A protein surface that mixes oily side chains with charged ones sets a binder two tasks: cover the former, and find partners for any of the latter that it shields from water. The target here, aspartate racemase, offers such a surface across a set of loops and helices, and the binder is a 118-residue nanobody. Every structure and binding verdict below comes from computation, and none has been tested by experiment.

Target sequence: MIEETAKETRKGIPQIRKVGLLASIGVYKTKIYHRHFKKFNIEVISPGEKDKEEVMKVIYAIKAGDLSEEIKRNILKIAQKLIDKGAEAIIAGCTEIPLILKEGDVSVPIIDPTQILAKVAVQKAKI

Starting nanobody: QVQLQESGGGLVQAGGSLRLSCAASGSSIKDKAVGWYRQAPGKEREFVAAIARFGITNYADSVKGRFTISRDNAKNTVYLQMNSLKPEDTAVYYCAVLRSVGEGLPYWGQGTQVTVSS

The predicted pose of the binder on its target:
Amino acid sequence: MIEETAKETRKGIPQIRKVGLLASIGVYKTKIYHRHFKKFNIEVISPGEKDKEEVMKVIYAIKAGDLSEEIKRNILKIAQKLIDKGAEAIIAGCTEIPLILKEGDVSVPIIDPTQILAKVAVQKAKI
Amino acid sequence: QVQLQESGGGLVQAGGSLRLSCAASGSSIKDKAVGWYRQAPGKEREFVAAIARFGITNYADSVKGRFTISRDNAKNTVYLQMNSLKPEDTAVYYCAVLRSVGEGLPYWGQGTQVTVSS
Repeated sequence: MIEETAKETRKGIPQIRKVGLLASIGVYKTKIYHRHFKKFNIEVISPGEKDKEEVMKVIYAIKAGDLSEEIKRNILKIAQKLIDKGAEAIIAGCTEIPLILKEGDVSVPIIDPTQILAKVAVQKAKI
Repeated sequence: QVQLQESGGGLVQAGGSLRLSCAASGSSIKDKAVGWYRQAPGKEREFVAAIARFGITNYADSVKGRFTISRDNAKNTVYLQMNSLKPEDTAVYYCAVLRSVGEGLPYWGQGTQVTVSS
């Protein structure tokens, strides 16, 4: 899954060098995105420690059904900080993030690993 | 399918200004992020500026303070105001509708030439 995401990211944005990751605390600790994206010469940048805690709060709020403008503003702030640090795309590193952070909300492409994997599986089934 | 047409390029002296337009047709871009990119001969295409659906902007460091991206959703058009132009800004400028990775390639325009003379 993650390696296929990195492959499709390089393919879709050939000159990309940096991506920002929005994910759970556990995902950051594993560094699974960092390891797989490094194979394609793509740096993965994470939020600062306080902002990682804030992403986790957004995830839990979404799980509880909170899709308010406040929750959206909170995740947009963190995404923008990653973009300001040079992120050229944002990875939606858990299934909750795409529910509130939509294509067009930020000035860089969104990378949704679940959507990428589903699209790749459909393409392979047709061949 | 969205189709993009860039216009407003040309020859200008260093220190001058140009305004590029990216007119979209076939579908609305009001809910899309739109970016400007440029490619000088023998170089890779590089990011210049982008604008999100609600107006948040992002600029390459090389153009900050000189270039301004804006949008007019009623005209289905995105603009790049380029001030204080330098010879190193010489390139073909492309607009693109940004898409999620895996959705396919971005929708690109055909490009407009900007040439900045010393």

Numbering runs sequentially along each chain, not by an antibody convention. At the outset, the binder's CDR2 loop lies against target residues Gly104 to Ser107. In CDR3, binder Val101 sits among nonpolar target side chains, binder Ser100 hydrogen-bonds to target Glu103, and binder Glu103 forms a salt bridge with target Lys119. Each mutant is made from, and compared with, the best design so far, called the working design.

The first mutant carries L98F, V101I and P106L, all in CDR3. Binder Leu98 grazes target Glu103, Ser107 and Val108, while Pro106 has no steady partner. Val101 packs against target Glu8, Thr9, Ile13, Ile111 and Ile116 and makes a backbone hydrogen bond with Ile110. Per the model, binding moves sharply upward, and this becomes the working design. Phe98 now rests on target Ser107, Val108 and Pro109, and Leu106 reaches Ile13. Ile101 has no steady contact, but binder Leu105 takes up target Ile13 and Ile111. The loop seems to resettle with better nonpolar coverage, though no single substitution can be credited.

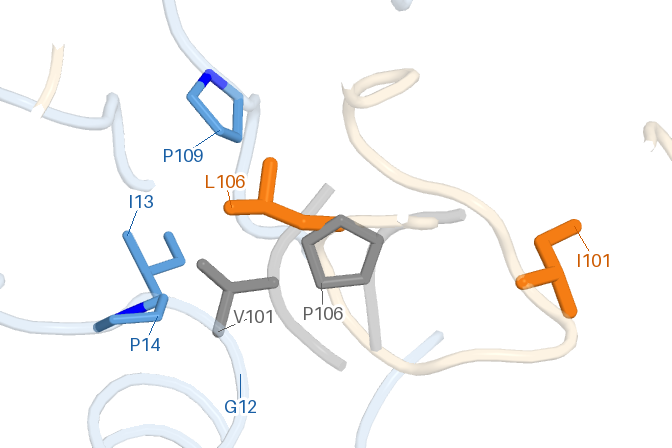
V101I and P106L near target Ile13, Pro14 and Pro109, with the old binder laid onto the new pose; old side chains are gray, new ones orange and target residues blue. These views use one predicted model apiece and draw its polar contacts as dashes; the discussion ignores those that don't recur across predictions.

Next come R53Y in CDR2 and R99N in CDR3. Binder Arg53 lies against target Gly104, sharing a backbone hydrogen bond with it, and Arg99 brushes target Glu103. With both applied, modelled binding is greatly reduced, and no reliable pose emerges. Removing two positive charges beside the target's acidic Glu103 and Asp105 may be the cost.

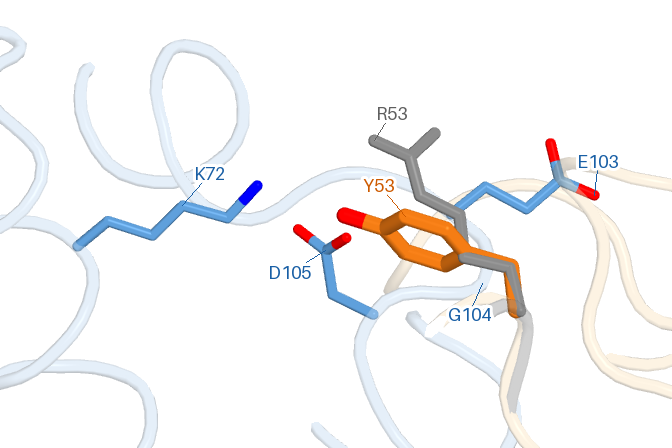
R53Y overlaid on the earlier pose, near target Glu103, Gly104 and Asp105.

T57A and F98L each shorten a side chain. Binder Thr57, in CDR2, only skims target Ser107, whereas Phe98 covers Ser107, Val108 and Pro109. The short version: likely much worse binding. The model cannot place this mutant with confidence. Losing the broad ring is the more obvious suspect, although T57A may contribute.

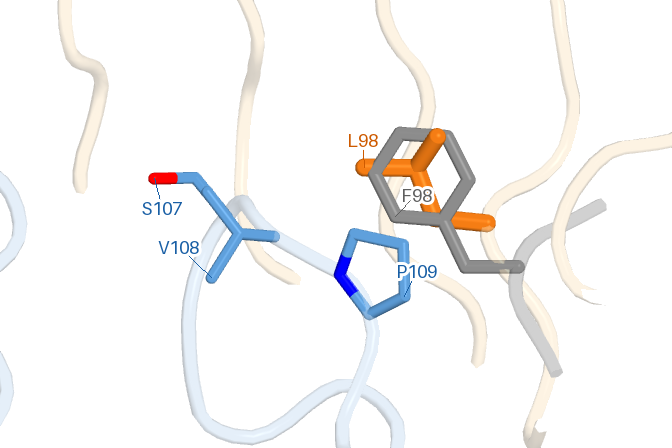
F98L beside target Ser107, Val108 and Pro109.

Another mutant combines A33L with R53D. Binder Ala33, in CDR1, lightly touches target Gly104 and Val106, and Arg53 also lies on Gly104. Computed for this pair: far weaker binding, with no dependable pose. Leucine may crowd the target loop, and aspartate brings negative charge toward a stretch that is already acidic.

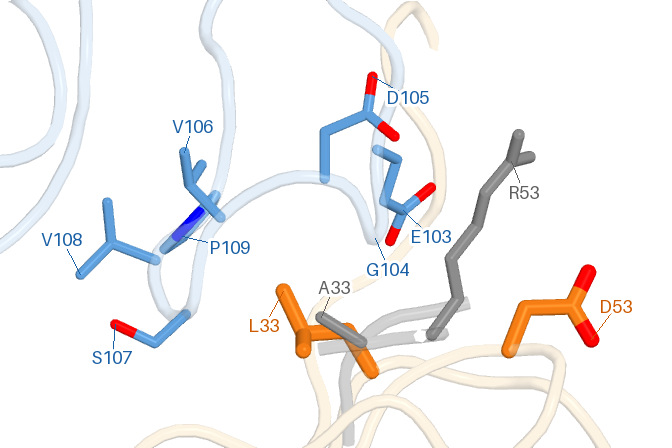
A33L and R53D along the target loop from Glu103 to Pro109.

G104N and L105A alter neighbours in CDR3. Binder Gly104 has only a glancing contact with target Lys119, while Leu105 packs against target Ile13 and Ile111. Model output: severely impaired binding, and an uncertain placement. Alanine is probably too short to cover those isoleucines, and asparagine may also change the loop's shape.

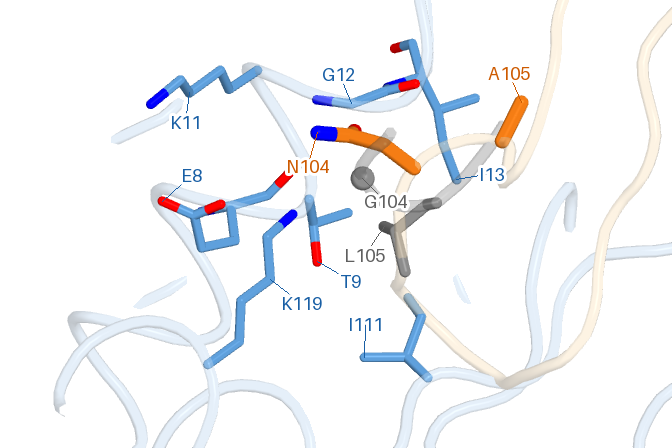
G104N and L105A overlaid on the earlier pose, near target Ile13, Ile111 and Lys119.

A33S, F98L and G104R arrive together. Binder Ala33 sits at the edge of target Gly104 and Val106, Phe98 lies over Ser107 to Pro109, and binder Gly104 just reaches target Lys119. Basically, the trio pushes predicted binding steeply downward, leaving no trustworthy pose. The ring is again missing, and an arginine near Lys119 could add repulsion.

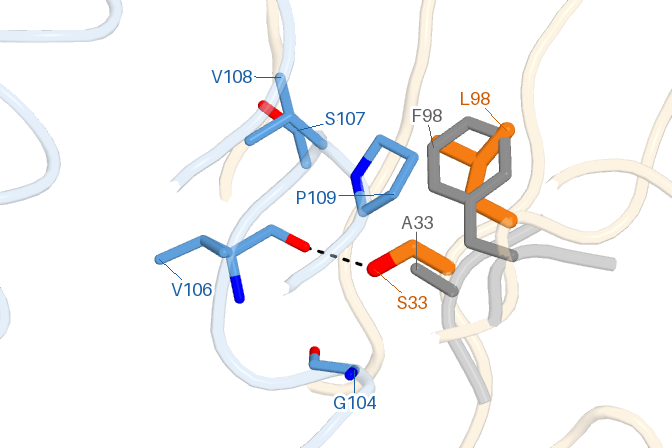
A33S and F98L near target Gly104, Val106, Val108 and Pro109.

A33V and R53L put branched nonpolar residues beside target Gly104, which binder Ala33 grazes and Arg53 holds through its backbone. Per the model, binding falls a long way, and the pose is unresolved. Leucine can in principle make the same backbone bond, so lost charge at 53 or extra bulk at 33 is a likelier explanation.

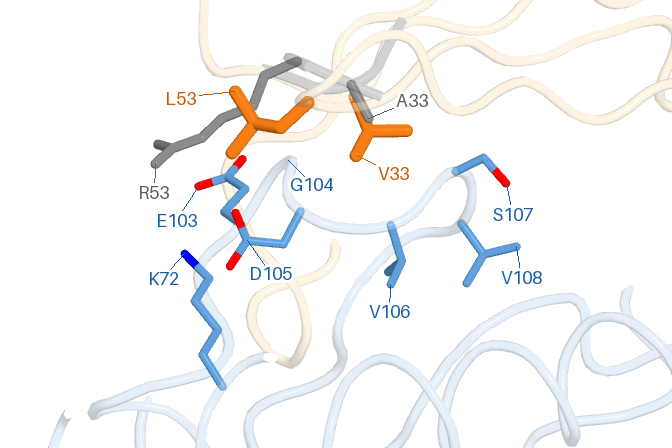
A33V and R53L overlaid on the earlier pose, near target Gly104, Asp105 and Val106.

S100L and G104Y enlarge two small CDR3 residues. In the working design, binder Ser100 makes only slight contact with target Glu103, as binder Gly104 does with target Lys119. With these applied, predicted binding is enhanced, and the mutant becomes the working design. Neither new side chain has a steady partner. Instead, binder Arg99 gains a salt bridge to target Glu103 and a hydrogen bond to Gln115, while Phe98 slips off Ser107. The benefit appears indirect, perhaps through a change in how CDR3 sits.

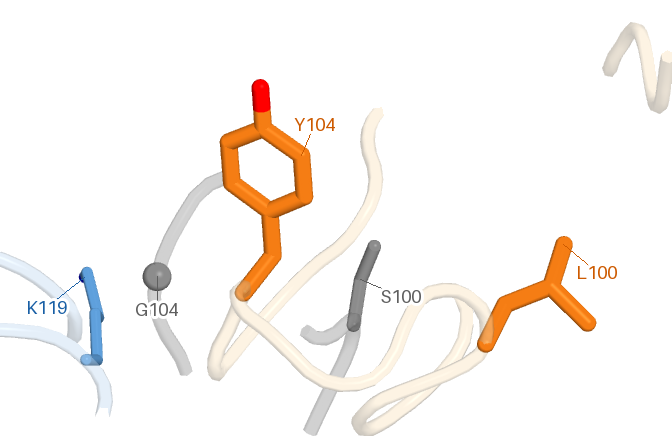
S100L and G104Y, with target Lys119.

In CDR2, A50S and A52L replace alanines that rest on target Ser107 and Val106, respectively. The short version: binding is expected to be far worse. No convincing pose is found. A methyl group lets the two chains approach closely, and a leucine or an added hydroxyl may spoil that fit.

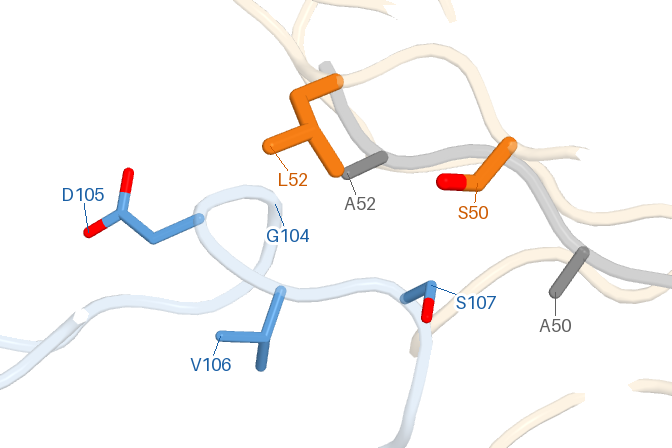
A50S and A52L against target Gly104 to Ser107.

A33L and F98L are now paired. Binder Ala33 still skims target Gly104 and Val106, and Phe98 packs against Val108 and Pro109. Computed for this mutant: much weaker binding, without a settled pose. Both substitutions have appeared in earlier losses, but never alone. Moving bulk from 98 to 33 apparently does not preserve the fit.

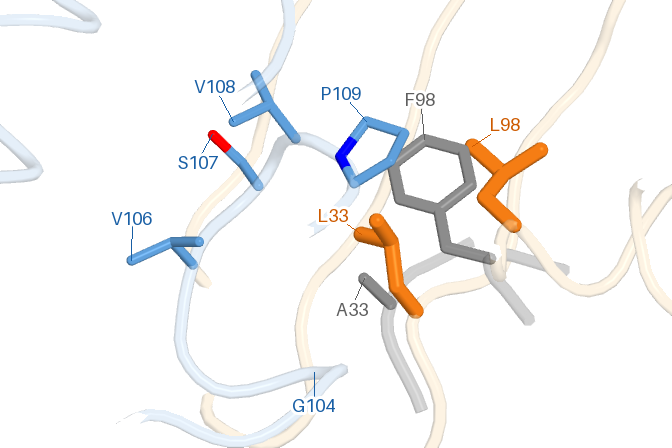
A33L and F98L around target Val106, Val108 and Pro109.

I56D, F98G and L105Y span two loops. Binder Ile56, in CDR2, brushes target Gln80, Asp105 and Ser107; Phe98 covers Val108 and Pro109; and Leu105 lies on Ile13. Model output: heavily impaired binding, with the binder's position left in doubt. Glycine removes the packing side chain entirely, aspartate may repel target Asp105, and tyrosine brings a hydroxyl toward a nonpolar patch. Any of these could be responsible.

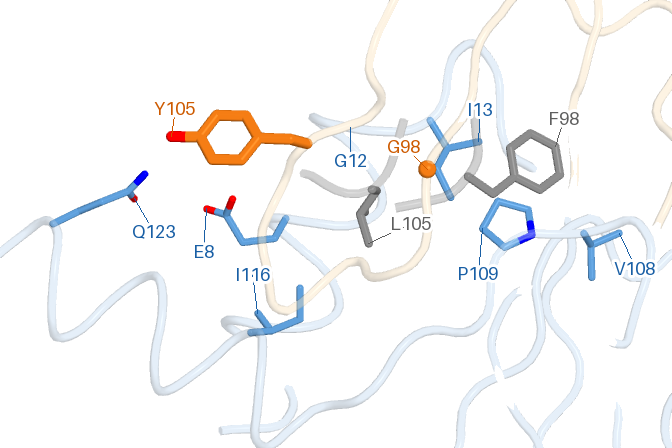
F98G and L105Y overlaid on the earlier pose, near target Ile13, Val108 and Pro109.

A52S comes with L106P, which restores the starting proline. Binder Ala52 packs against target Val106, and Leu106 against target Ile13. Basically, the pair drives modelled binding far downward. A pose survives, with Ser52 on target Val106 and Ser107, but Pro106 merely grazes Gly12. Binder Tyr37 loses target Pro14, and Arg99 loses its salt bridge to target Glu103, which binder Lys32 takes over. Since position 52 keeps its contact, the proline seems the likelier cause.

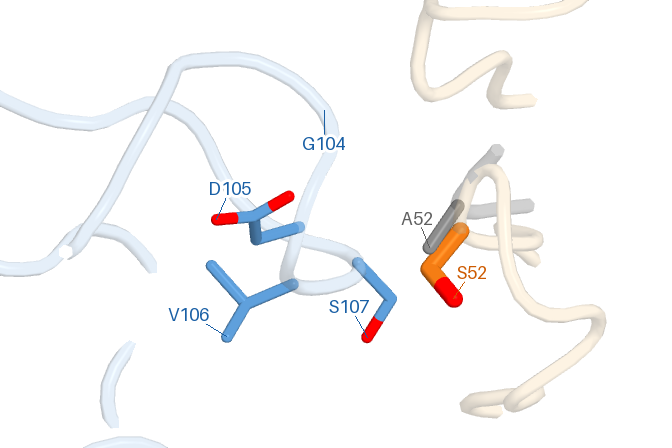
A52S beside target Val106 and Ser107.

A50M and L105R introduce long side chains where binder Ala50 meets target Ser107 and Leu105 meets target Ile13. Per the model, binding drops steeply, and no pose can be trusted. Methionine may not fit the close CDR2 contact, and a charged arginine is a poor chemical match for isoleucine.

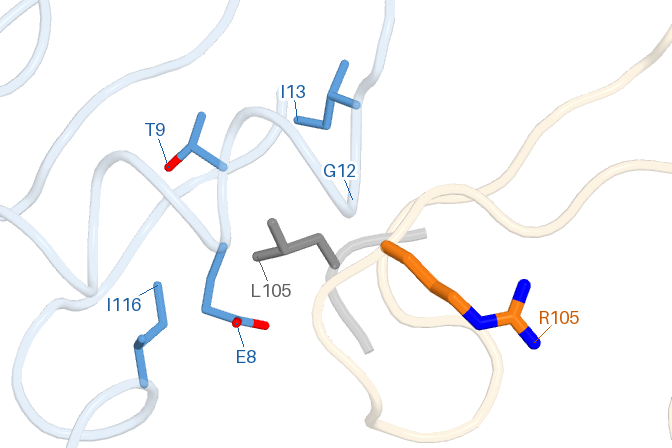
L105R near target Glu8, Ile13 and Ile116.

The next mutant has R99K and L106T. Binder Arg99 forms a salt bridge with target Glu103 and hydrogen-bonds to Gln115 and the backbone of Ile110, while Leu106 rests on target Ile13. With these applied, computed binding is strongly reduced, and the placement is unreliable. Lysine keeps the charge but lacks arginine's spread of hydrogen-bond donors, and threonine offers less nonpolar surface than leucine; either could matter.

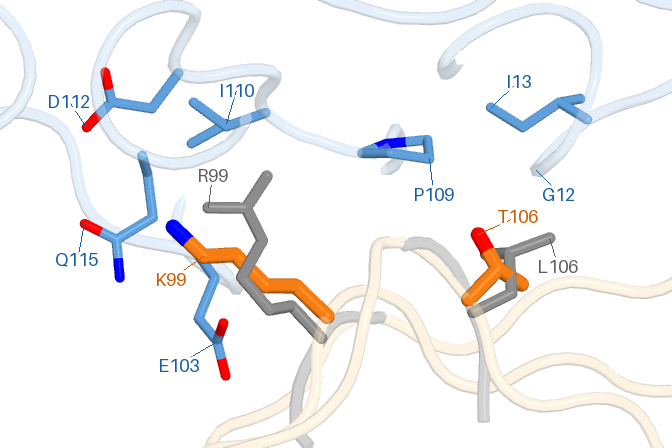
R99K and L106T with target Ile13, Glu103, Ile110 and Gln115.

A33S and L106S place serines where binder Ala33 borders target Gly104 and Val106 and where Leu106 meets Ile13. The short version: likely far poorer binding. The model again finds no firm pose. As with proline and threonine, a smaller residue at 106 may leave nonpolar target surface uncovered, though Ser33 cannot be excused.

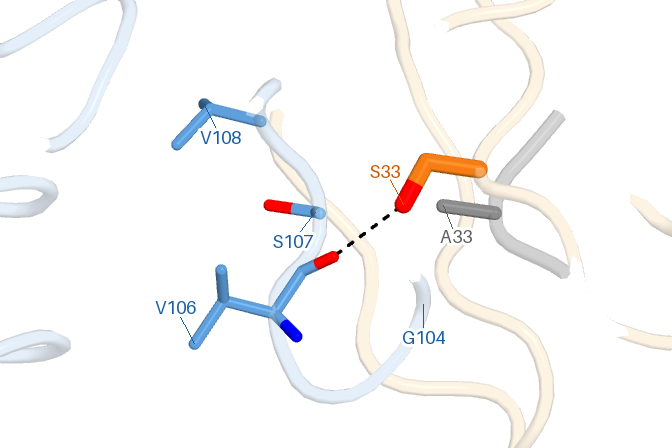
A33S next to target Gly104 and Val106.

K32L, R99T and L105F follow. Binder Lys32, in CDR1, skims target Gly104; Arg99 links target Glu103, Ile110 and Gln115; and Leu105 packs against Ile13. Computed for the three: much weaker binding. Leu32 still skims Gly104, and Phe105 spreads over target Glu8, Thr9, Gly12, Ile13 and Ile116, but Thr99 scarcely reaches Glu103. The lost polar network, perhaps along with Lys32's charge, seems to outweigh the wider packing.

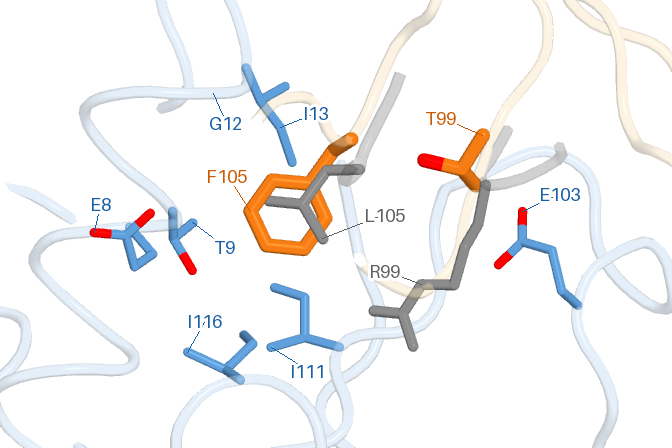
R99T and L105F with target Glu8, Ile13, Glu103 and Ile116.

L100S restores the starting serine, and L105F accompanies it. Binder Leu100 has no steady target contact, and Leu105 lies on target Ile13. Model output: improved binding, making this the working design. Ser100 hydrogen-bonds to target Glu103 and packs against Ile110, while Phe105 covers Glu8, Gly12, Ile13, Ile111, Ile116 and Lys119. Binder Arg45 gains a backbone hydrogen bond to target Gln15, Leu106 reaches Pro14 and Phe98 regains Ser107. Arg99 lets go of Gln115 but keeps its salt bridge. Wider packing and added hydrogen bonds plausibly both help.

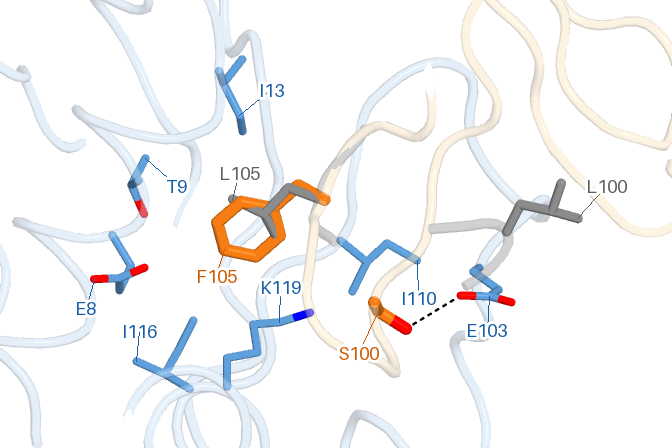
L100S and L105F with target Ile13, Glu103, Ile110, Ile116 and Lys119.

That mutant is the best design overall, with a confidently modelled interface and predicted binding far better than at the start. It carries L98F, V101I, G104Y, L105F and P106L, all in CDR3.

Final nanobody: QVQLQESGGGLVQAGGSLRLSCAASGSSIKDKAVGWYRQAPGKEREFVAAIARFGITNYADSVKGRFTISRDNAKNTVYLQMNSLKPEDTAVYYCAVFRSIGEYFLYWGQGTQVTVSS

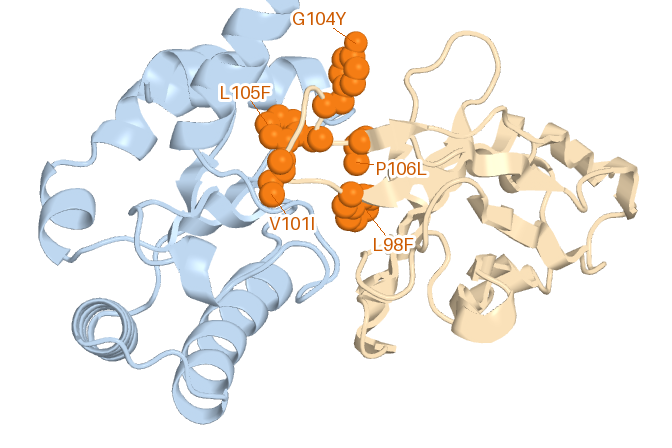
The whole final complex, with the target pale blue, the binder pale orange and side chains that differ from the start as orange spheres.

For this target, the predictions favor large nonpolar side chains at three binder positions: phenylalanine at 98 over target Ser107 to Pro109, phenylalanine at 105 over Ile13, Ile111 and Ile116, and leucine at 106 by Ile13 and Pro14. They also favor polar partners for target Glu103, supplied by binder Arg99 and Ser100. Binder Glu103 pairs with target Lys126, and framework residues Tyr37, Glu44, Arg45 and Trp108 gather around target Pro14 and Gln15. Binder Ile101 and Tyr104 show no steady contact, so their value remains unclear.

Along target Gly104 to Ser107, the predictions favor keeping alanine at binder positions 33, 50 and 52 and arginine at 53. They disfavor crowding that loop, adding negative charge near it, replacing binder Arg99, shrinking 98 or 106, and putting a tiny or charged residue at 105. Because every substitution comes with others, these preferences are inferences from combinations.